Interviewer: The target is ribosomal RNA large subunit methyltransferase H from Enterococcus faecalis: MKIKLVTVGKLKEKYLIQGINEYLKRLNSYAKMEIIEVPDEKAPEKLSDAEMLQVKEKEGQRILGKINDNEYVFVLAINGKQLSSEEFSKEIEQLGISGKSNLTFVIGGSLGLSDSVLQRSNQQISFGRLTYPHQLMRLVLVEQIYRGFRIMKGEPYHK

The starting design is a 66-residue minibinder: SRFYFEGFIRHVPPEHRPEMRRIFERYGARLRPFETLDVFLDTLLAVAPGDPGAVDRFARRFKALQ

Co-folded model of the target and the binder:
């Protein structure tokens, strides 16, 4: 199974980078992992609604340029379906059984996702509380993918 | 372990930080860094950061790793 993360912007905090790498090492036995960072759009603090839509759409087009038509795409969105770790594990397992072995997860920038990205997605999901910065959500996503494989394989995660 | 704690504590509401720091110093400081990372992510996912239950879950998870 191949799992691709398409994310907007660059991680700046060392503990997030190292935390993600800890889970990527552990994921190496379960899936081929790839993380793609697309550039965020530079925006002033005061944006009109039209300017905000332009920023989101420019970031959205960069995201879409990294996604092929045959990929199964999850987007992390505030209004997405809130999944338990068990429900998420079952989703990944069922996709693999049905022959959908190329999964893509999208995390937008600070302004969120364009409508074009949402329309491309196969599912919109959320994990827990969504008040945290999008950079922290990358680490959360990687941990939930790891937890999903541990549940699927019946393997302990507390050690 | 303190490396992850000092990074994550900034996402905790200020009113909960002193008690979570006391719990970390008592139970978490001697654990492996990955265990600290796991406890924080589990706590953040399980309860809202402003919920008093977050502090209780944080304590229970660290105690379980003793």
């Amino acid at each position: 199974m191949k799992i691709k993360l398409v994310t907007v912007g660059k991680l700046k905090e060392k503990y997030l980078i190292q935390g993600i790498n800890e889970y990527l090492k552990r994921l190496n036995s379960y899936a081929k992992m790839e993380i793609i960072e697309v550039p965020d759009e530079k925006a002033p603090e005061k944006l009109s609604d039209a300017e905000m839509l332009q920023v989101k759409e420019k970031e959205g087009q960069r995201i879409l340029g990294k996604i092929n038509d045959n990929e199964y795409v999850f987007v992390l969105a505030i209004n997405g379906k809130q999944l338990s770790s068990e429900e998420f594990s079952k989703e990944i397992e069922q996709l693999g059984i049905s022959g959908k072995s190329n999964l893509t997860f999208v995390i937008g920038g600070s302004l969120g996702l364009s409508d074009s990205v949402l329309q491309r997605s196969n599912q919109q999901i959320s994990f827990g509380r969504l008040t945290y910065p999008h950079q922290l959500m990358r680490l959360v996503l990687v941990e939930q993918i790891y937890r999903g494989f541990r549940i699927m394989k019946g393997e302990p995660y507390h050690k | 372990s303190r490396f992850y704690f000092e990074g994550f504590i900034r996402h905790v509401p200020p009113e909960h930080r002193p008690e979570m720091r006391r719990i970390f110093e008592r139970y978490g400081a001697r654990l492996r860094p990955f265990e600290t990372l796991d406890v924080f992510l589990d706590t953040l996912l399980a309860v809202a950061p402003g919920d008093p239950g977050a502090v209780d879950r944080f304590a229970r998870r660290f105690k379980a790793l003793q």

How does it sit?

Designer: Every structure and outcome here is computed rather than measured, with effects judged from a predicted interface. The binder's first helix gathers Phe3, Tyr4, Gly7, Phe8 and His11 around target Tyr15. Its third helix sets Phe34, Leu37 and Leu41 against target Tyr23, and Leu44 against target Tyr132.

Interviewer: Binder Gly7 makes a backbone hydrogen bond to target Tyr15. Does Gly7 to Leu compromise binding?

Designer: Yes, severely, in the prediction. No reliable binding pose emerges, perhaps because leucine needs room where the helix lies close to the target.

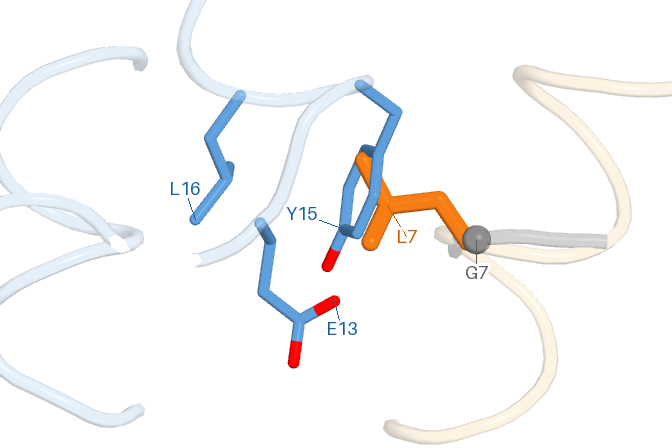
Gly7 to Leu overlaid on the parent's pose, with the old residue gray, the new orange, and target Glu13, Tyr15 and Leu16 blue. Here and below, any dashes link polar atoms that lie close in one sampled model; only those that persist from model to model count as bonds in the text.

Interviewer: Binder Phe8 rests against target Tyr15, Leu136 and Leu139. Does Phe8 to Leu push affinity up or down?

Designer: Up, as modelled, so this design becomes the parent for further mutations. Leu8 keeps only Tyr15. Elsewhere, binder Tyr4 reaches target Gln18, and binder Asp42 replaces Asp38 in a salt bridge to target Arg147. The smaller side chain may let the helices settle differently.

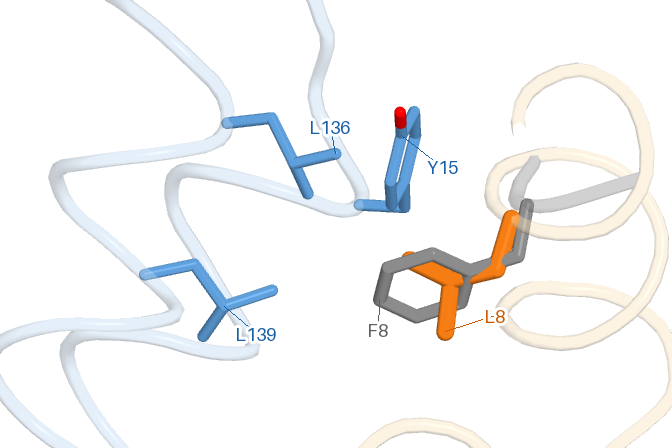
Phe8 to Leu, with target Tyr15, Leu136 and Leu139.

Interviewer: Binder Leu37 touches target Gly19 and Tyr23. If I drop Leu37 to Lys, do I miss a better binder?

Designer: No, predicted binding falls sharply. The binder has no convincing placement, plausibly because burying a charge on this uncharged patch is costly.

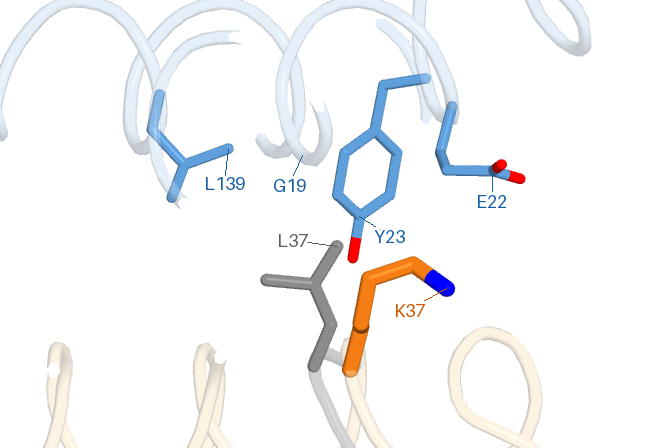
Leu37 to Lys overlaid on the parent's pose, with target Gly19, Glu22, Tyr23 and Leu139.

Interviewer: Back at the backbone bond to target Tyr15, is there any benefit from Gly7 to Tyr?

Designer: None, it's a predicted liability. The ring meets target Tyr15, Leu16 and Leu136, but binder Phe3 and Tyr4 lose contacts, and binder Arg10 loses its salt bridge to target Glu13. Added bulk probably displaces the helix.

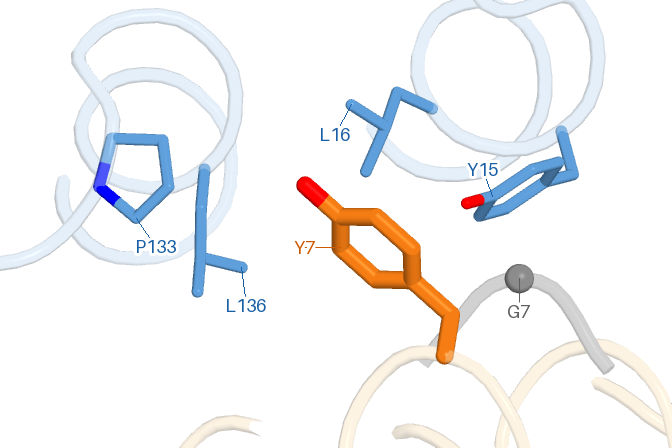
Gly7 to Tyr, with target Tyr15, Leu16, Pro133 and Leu136.

Interviewer: Binder Tyr4 lies across target Tyr15, Gln18 and Gly19. Does Tyr4 to Lys weaken binding relative to the parent?

Designer: Yes, the computed loss is large, and the pose becomes uncertain. A flexible, charged chain presumably cannot replace the ring's broad packing surface.

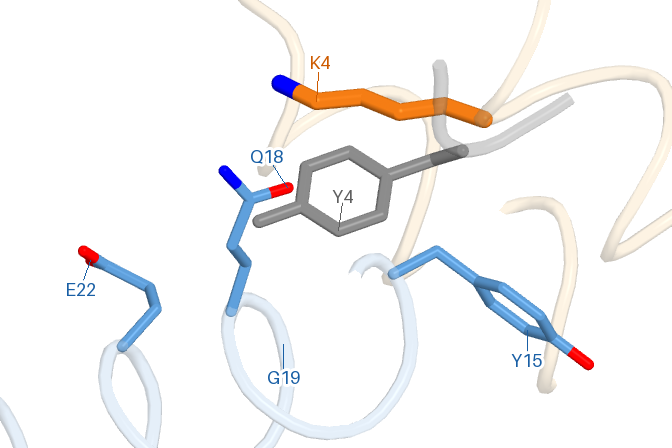
Tyr4 to Lys, with target Tyr15, Gln18, Gly19 and Glu22.

Interviewer: Leu37 to Val shortens the side chain covering target Gly19 and Tyr23. Which way does affinity go?

Designer: Down, by prediction. Valine keeps Tyr23 but loses Gly19, suggesting that this position needs reach as well as hydrophobicity.

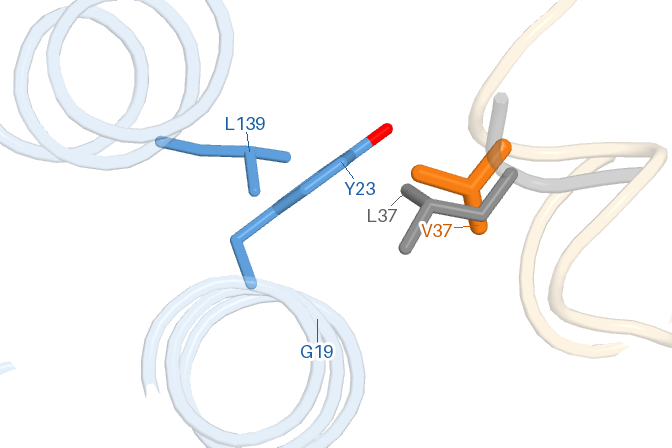
Leu37 to Val, with target Gly19, Tyr23 and Leu139.

Interviewer: One design pairs Leu37 to Ala, at that same patch, with Leu45 to Lys, where leucine touches target Val140 and Gln144. Would skipping it cost me a better binder?

Designer: No, expected binding is far worse, with no dependable pose. Lost packing and a charge beside target Val140 could each hurt, but their effects can't be separated.

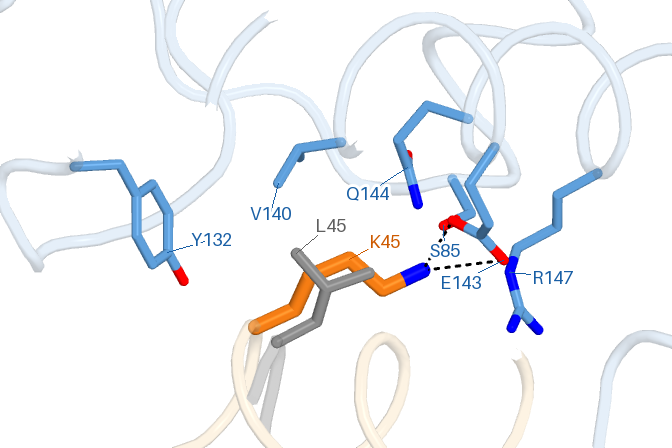
Leu45 to Lys, with target Tyr132, Val140, Gln144 and Arg147.

Interviewer: Binder Phe3 leans on target Lys14, Tyr15 and Gln18. Any gain from Phe3 to Glu?

Designer: None, modelled binding is worse than this parent's. Glutamate only grazes those residues, so the ring's packing may be useful in this setting.

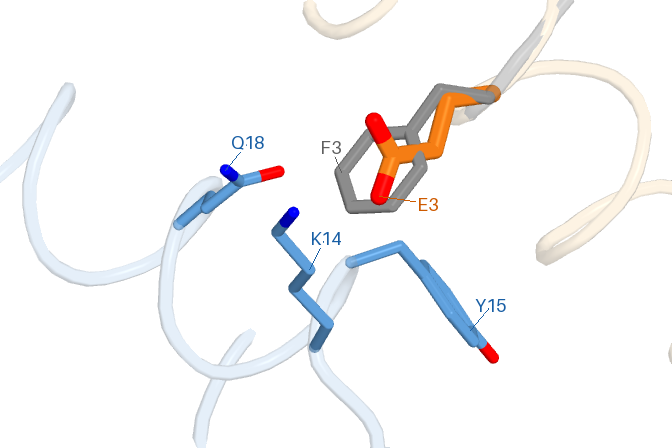
Phe3 to Glu, with target Lys14, Tyr15 and Gln18.

Interviewer: Binder Arg61, in the fourth helix, has no consistent target contact. Does Arg61 to Thr hurt?

Designer: Yes, predicted binding declines. Threonine has no lasting contact either. Among shifts elsewhere, binder Leu44 loses a backbone hydrogen bond to target Tyr132, but local contacts don't explain the result.

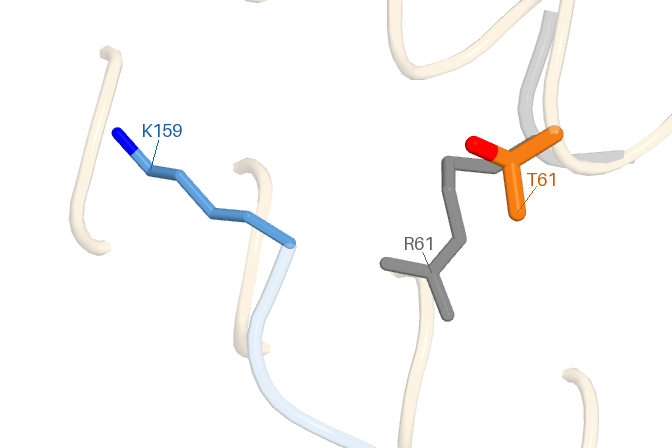
Arg61 to Thr, with target Lys159.

Interviewer: Binder Asp38 hydrogen-bonds to target Tyr23 and Tyr157, close to target Glu143. What's your view of Asp38 to Ser, up or down?

Designer: Computed affinity goes up, making this the new parent. Serine gives up those hydrogen bonds but still sits against Tyr157. Removing a negative charge beside Glu143 likely relieves enough repulsion to outweigh them.

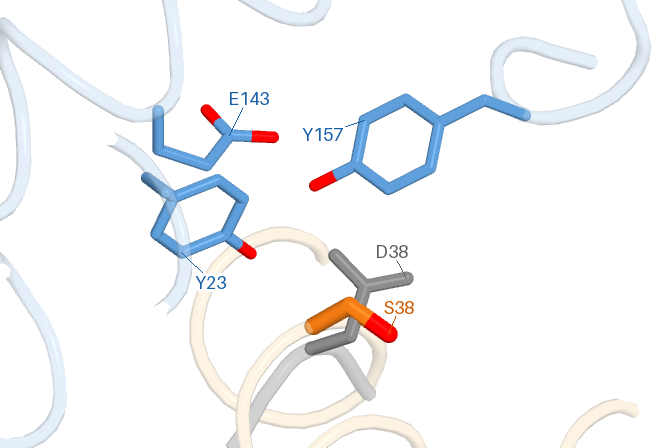
Asp38 to Ser, with target Tyr23, Glu143 and Tyr157.

Interviewer: Binder Phe40, in the third helix, makes no persistent target contact. Would I miss anything by dropping Phe40 to Met?

Designer: Yes, it's predicted to bind better, and it is carried forward. Methionine doesn't engage the target either, so contacts offer no explanation. The binder's own packing may change.

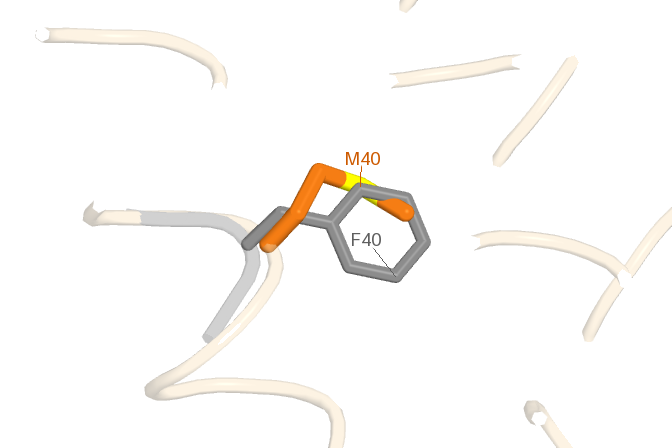
Phe40 to Met, with no target residue close enough to draw.

Interviewer: Binder Leu37 covers target Gly19 and Tyr23, while binder Leu44 meets target Tyr132 through packing and a backbone hydrogen bond. Any benefit from Leu37 to Arg with Leu44 to Pro?

Designer: None, the pair is a major predicted liability and yields no trustworthy pose. Arginine may bury a charge and proline may distort the helix, though neither can be blamed alone.

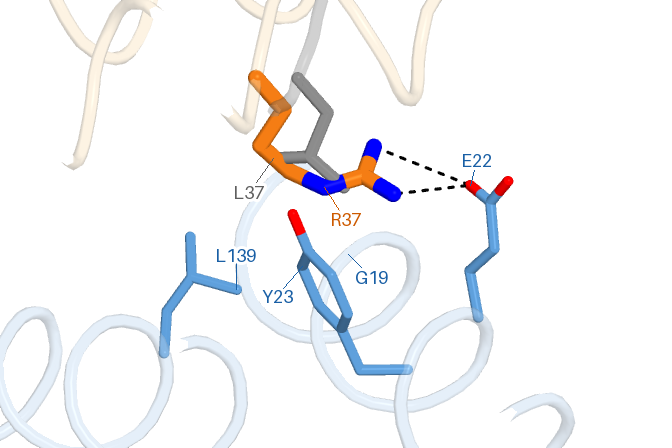
Leu37 to Arg, with target Gly19, Glu22, Tyr23 and Leu139.

Interviewer: In the current parent, Phe3 still touches target Lys14, Tyr15 and Gln18. Does Phe3 to Glu compromise binding here?

Designer: No, it roughly matches the parent in the prediction, and Phe3 stays. Glutamate just brushes Tyr15 and Gln18. With Ser38 and Met40 in place, the binder may depend less on this ring.

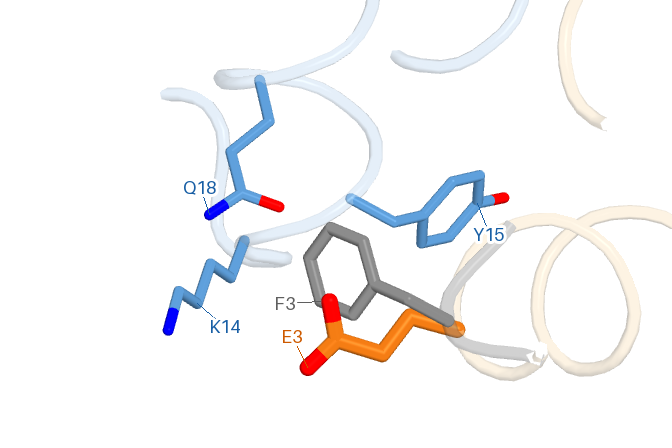
Phe3 to Glu, beside target Lys14, Tyr15 and Gln18.

Interviewer: Binder Ala48 nestles against target Leu130 and Tyr132. Does Ala48 to Ser raise or lower affinity?

Designer: Neither, it seems from the modelling, so alanine remains. Serine only skims target Arg129, while binder Leu45 trades target Val140 for Phe127 and Gln144. Gains and losses may cancel.

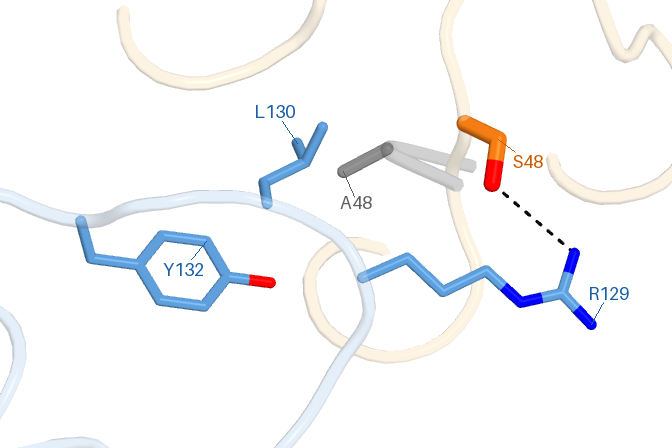
Ala48 to Ser, with target Arg129, Leu130 and Tyr132.

Interviewer: Binder Pro49 scarcely reaches target Leu130, and binder Phe58, in the fourth helix, has no regular target contact. Would omitting Pro49 to Asp with Phe58 to Met mean missing a better binder?

Designer: Yes, keep it. Predicted binding improves, and this becomes the parent. Asp49 lightly touches target Gln82, Gly128 and Arg129, while Met58 finds no stable partner on the target. These contacts don't explain the gain, and neither mutation can take sole credit.

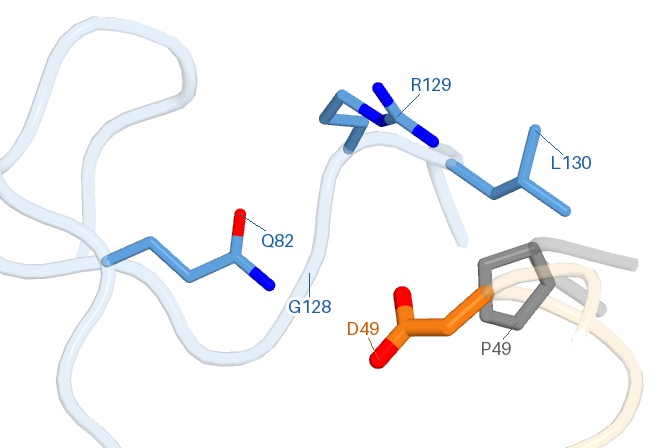
Pro49 to Asp, with target Gln82, Gly128, Arg129 and Leu130.

Interviewer: Any benefit from Phe3 to Val, replacing the ring against target Lys14, Tyr15 and Gln18?

Designer: No predicted benefit and no harm, so the parent stands. Valine makes only glancing contact with Tyr15 and Gln18, again suggesting that the ring has become dispensable.

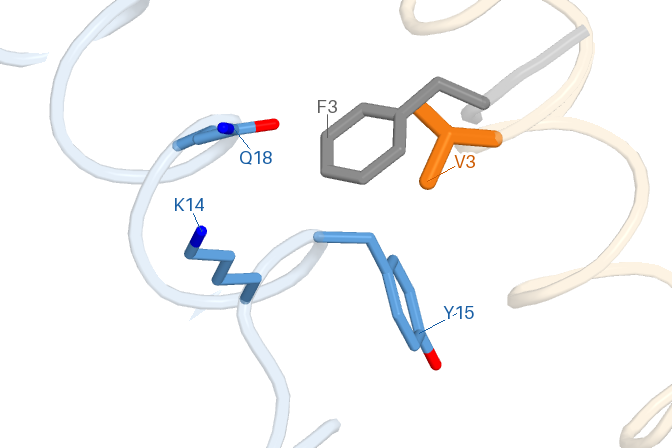
Phe3 to Val, with target Lys14, Tyr15 and Gln18.

Interviewer: Binder Asp42 forms a salt bridge with target Arg147. Does Asp42 to Ser impair binding?

Designer: No, computed binding is about level, and Asp42 is retained. Serine hardly reaches Arg147. The bridge may add little, as often happens when water competes for both charges.

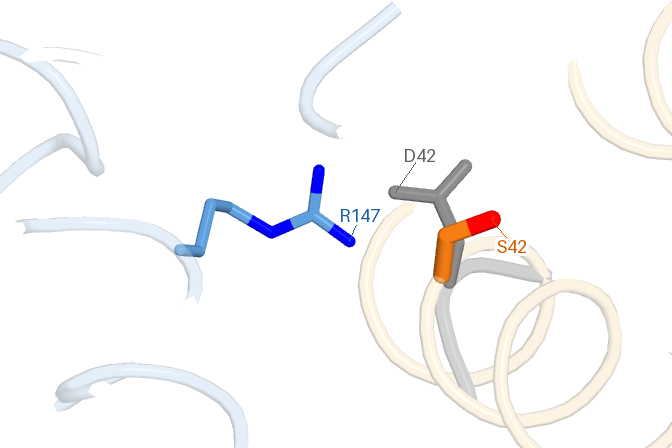
Asp42 to Ser, with target Arg147.

Interviewer: Which design comes out best overall?

Designer: The one combining Phe8 to Leu, Asp38 to Ser, Phe40 to Met, Pro49 to Asp and Phe58 to Met: SRFYFEGLIRHVPPEHRPEMRRIFERYGARLRPFETLSVMLDTLLAVADGDPGAVDRMARRFKALQ

Its interface is confidently modelled, and its predicted binding is far better than the starting design's.

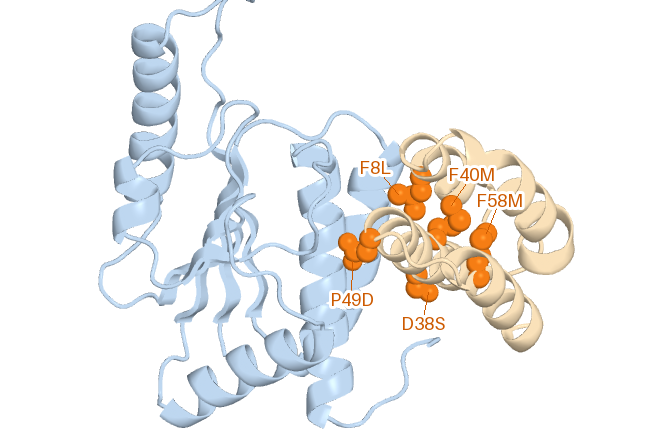
The final complex, with the target pale blue, the binder pale orange, and side chains that differ from the start as orange spheres.

Interviewer: What does this target want from a binder?

Designer: The predictions favor close packing around target Tyr15 and Tyr23. On the binder's first helix, that means an aromatic Tyr4, a tiny Gly7, and leucine over phenylalanine at position 8. On the third, it means the hydrophobic reach of Leu37 and a neutral Ser38 near target Glu143.

Binder His11, Phe34, Leu41, Leu44 and Leu45 also line the interface, though no design isolates their contributions. Met40 and the Asp49 and Met58 pair are favored for unclear reasons. Binder positions 42 and 48 tolerate serine, while tolerance at position 3 depends on the parent.

The predictions argue against bulk at binder position 7, lysine at 4, a shorter or positively charged side chain at 37, and a negative charge at 38.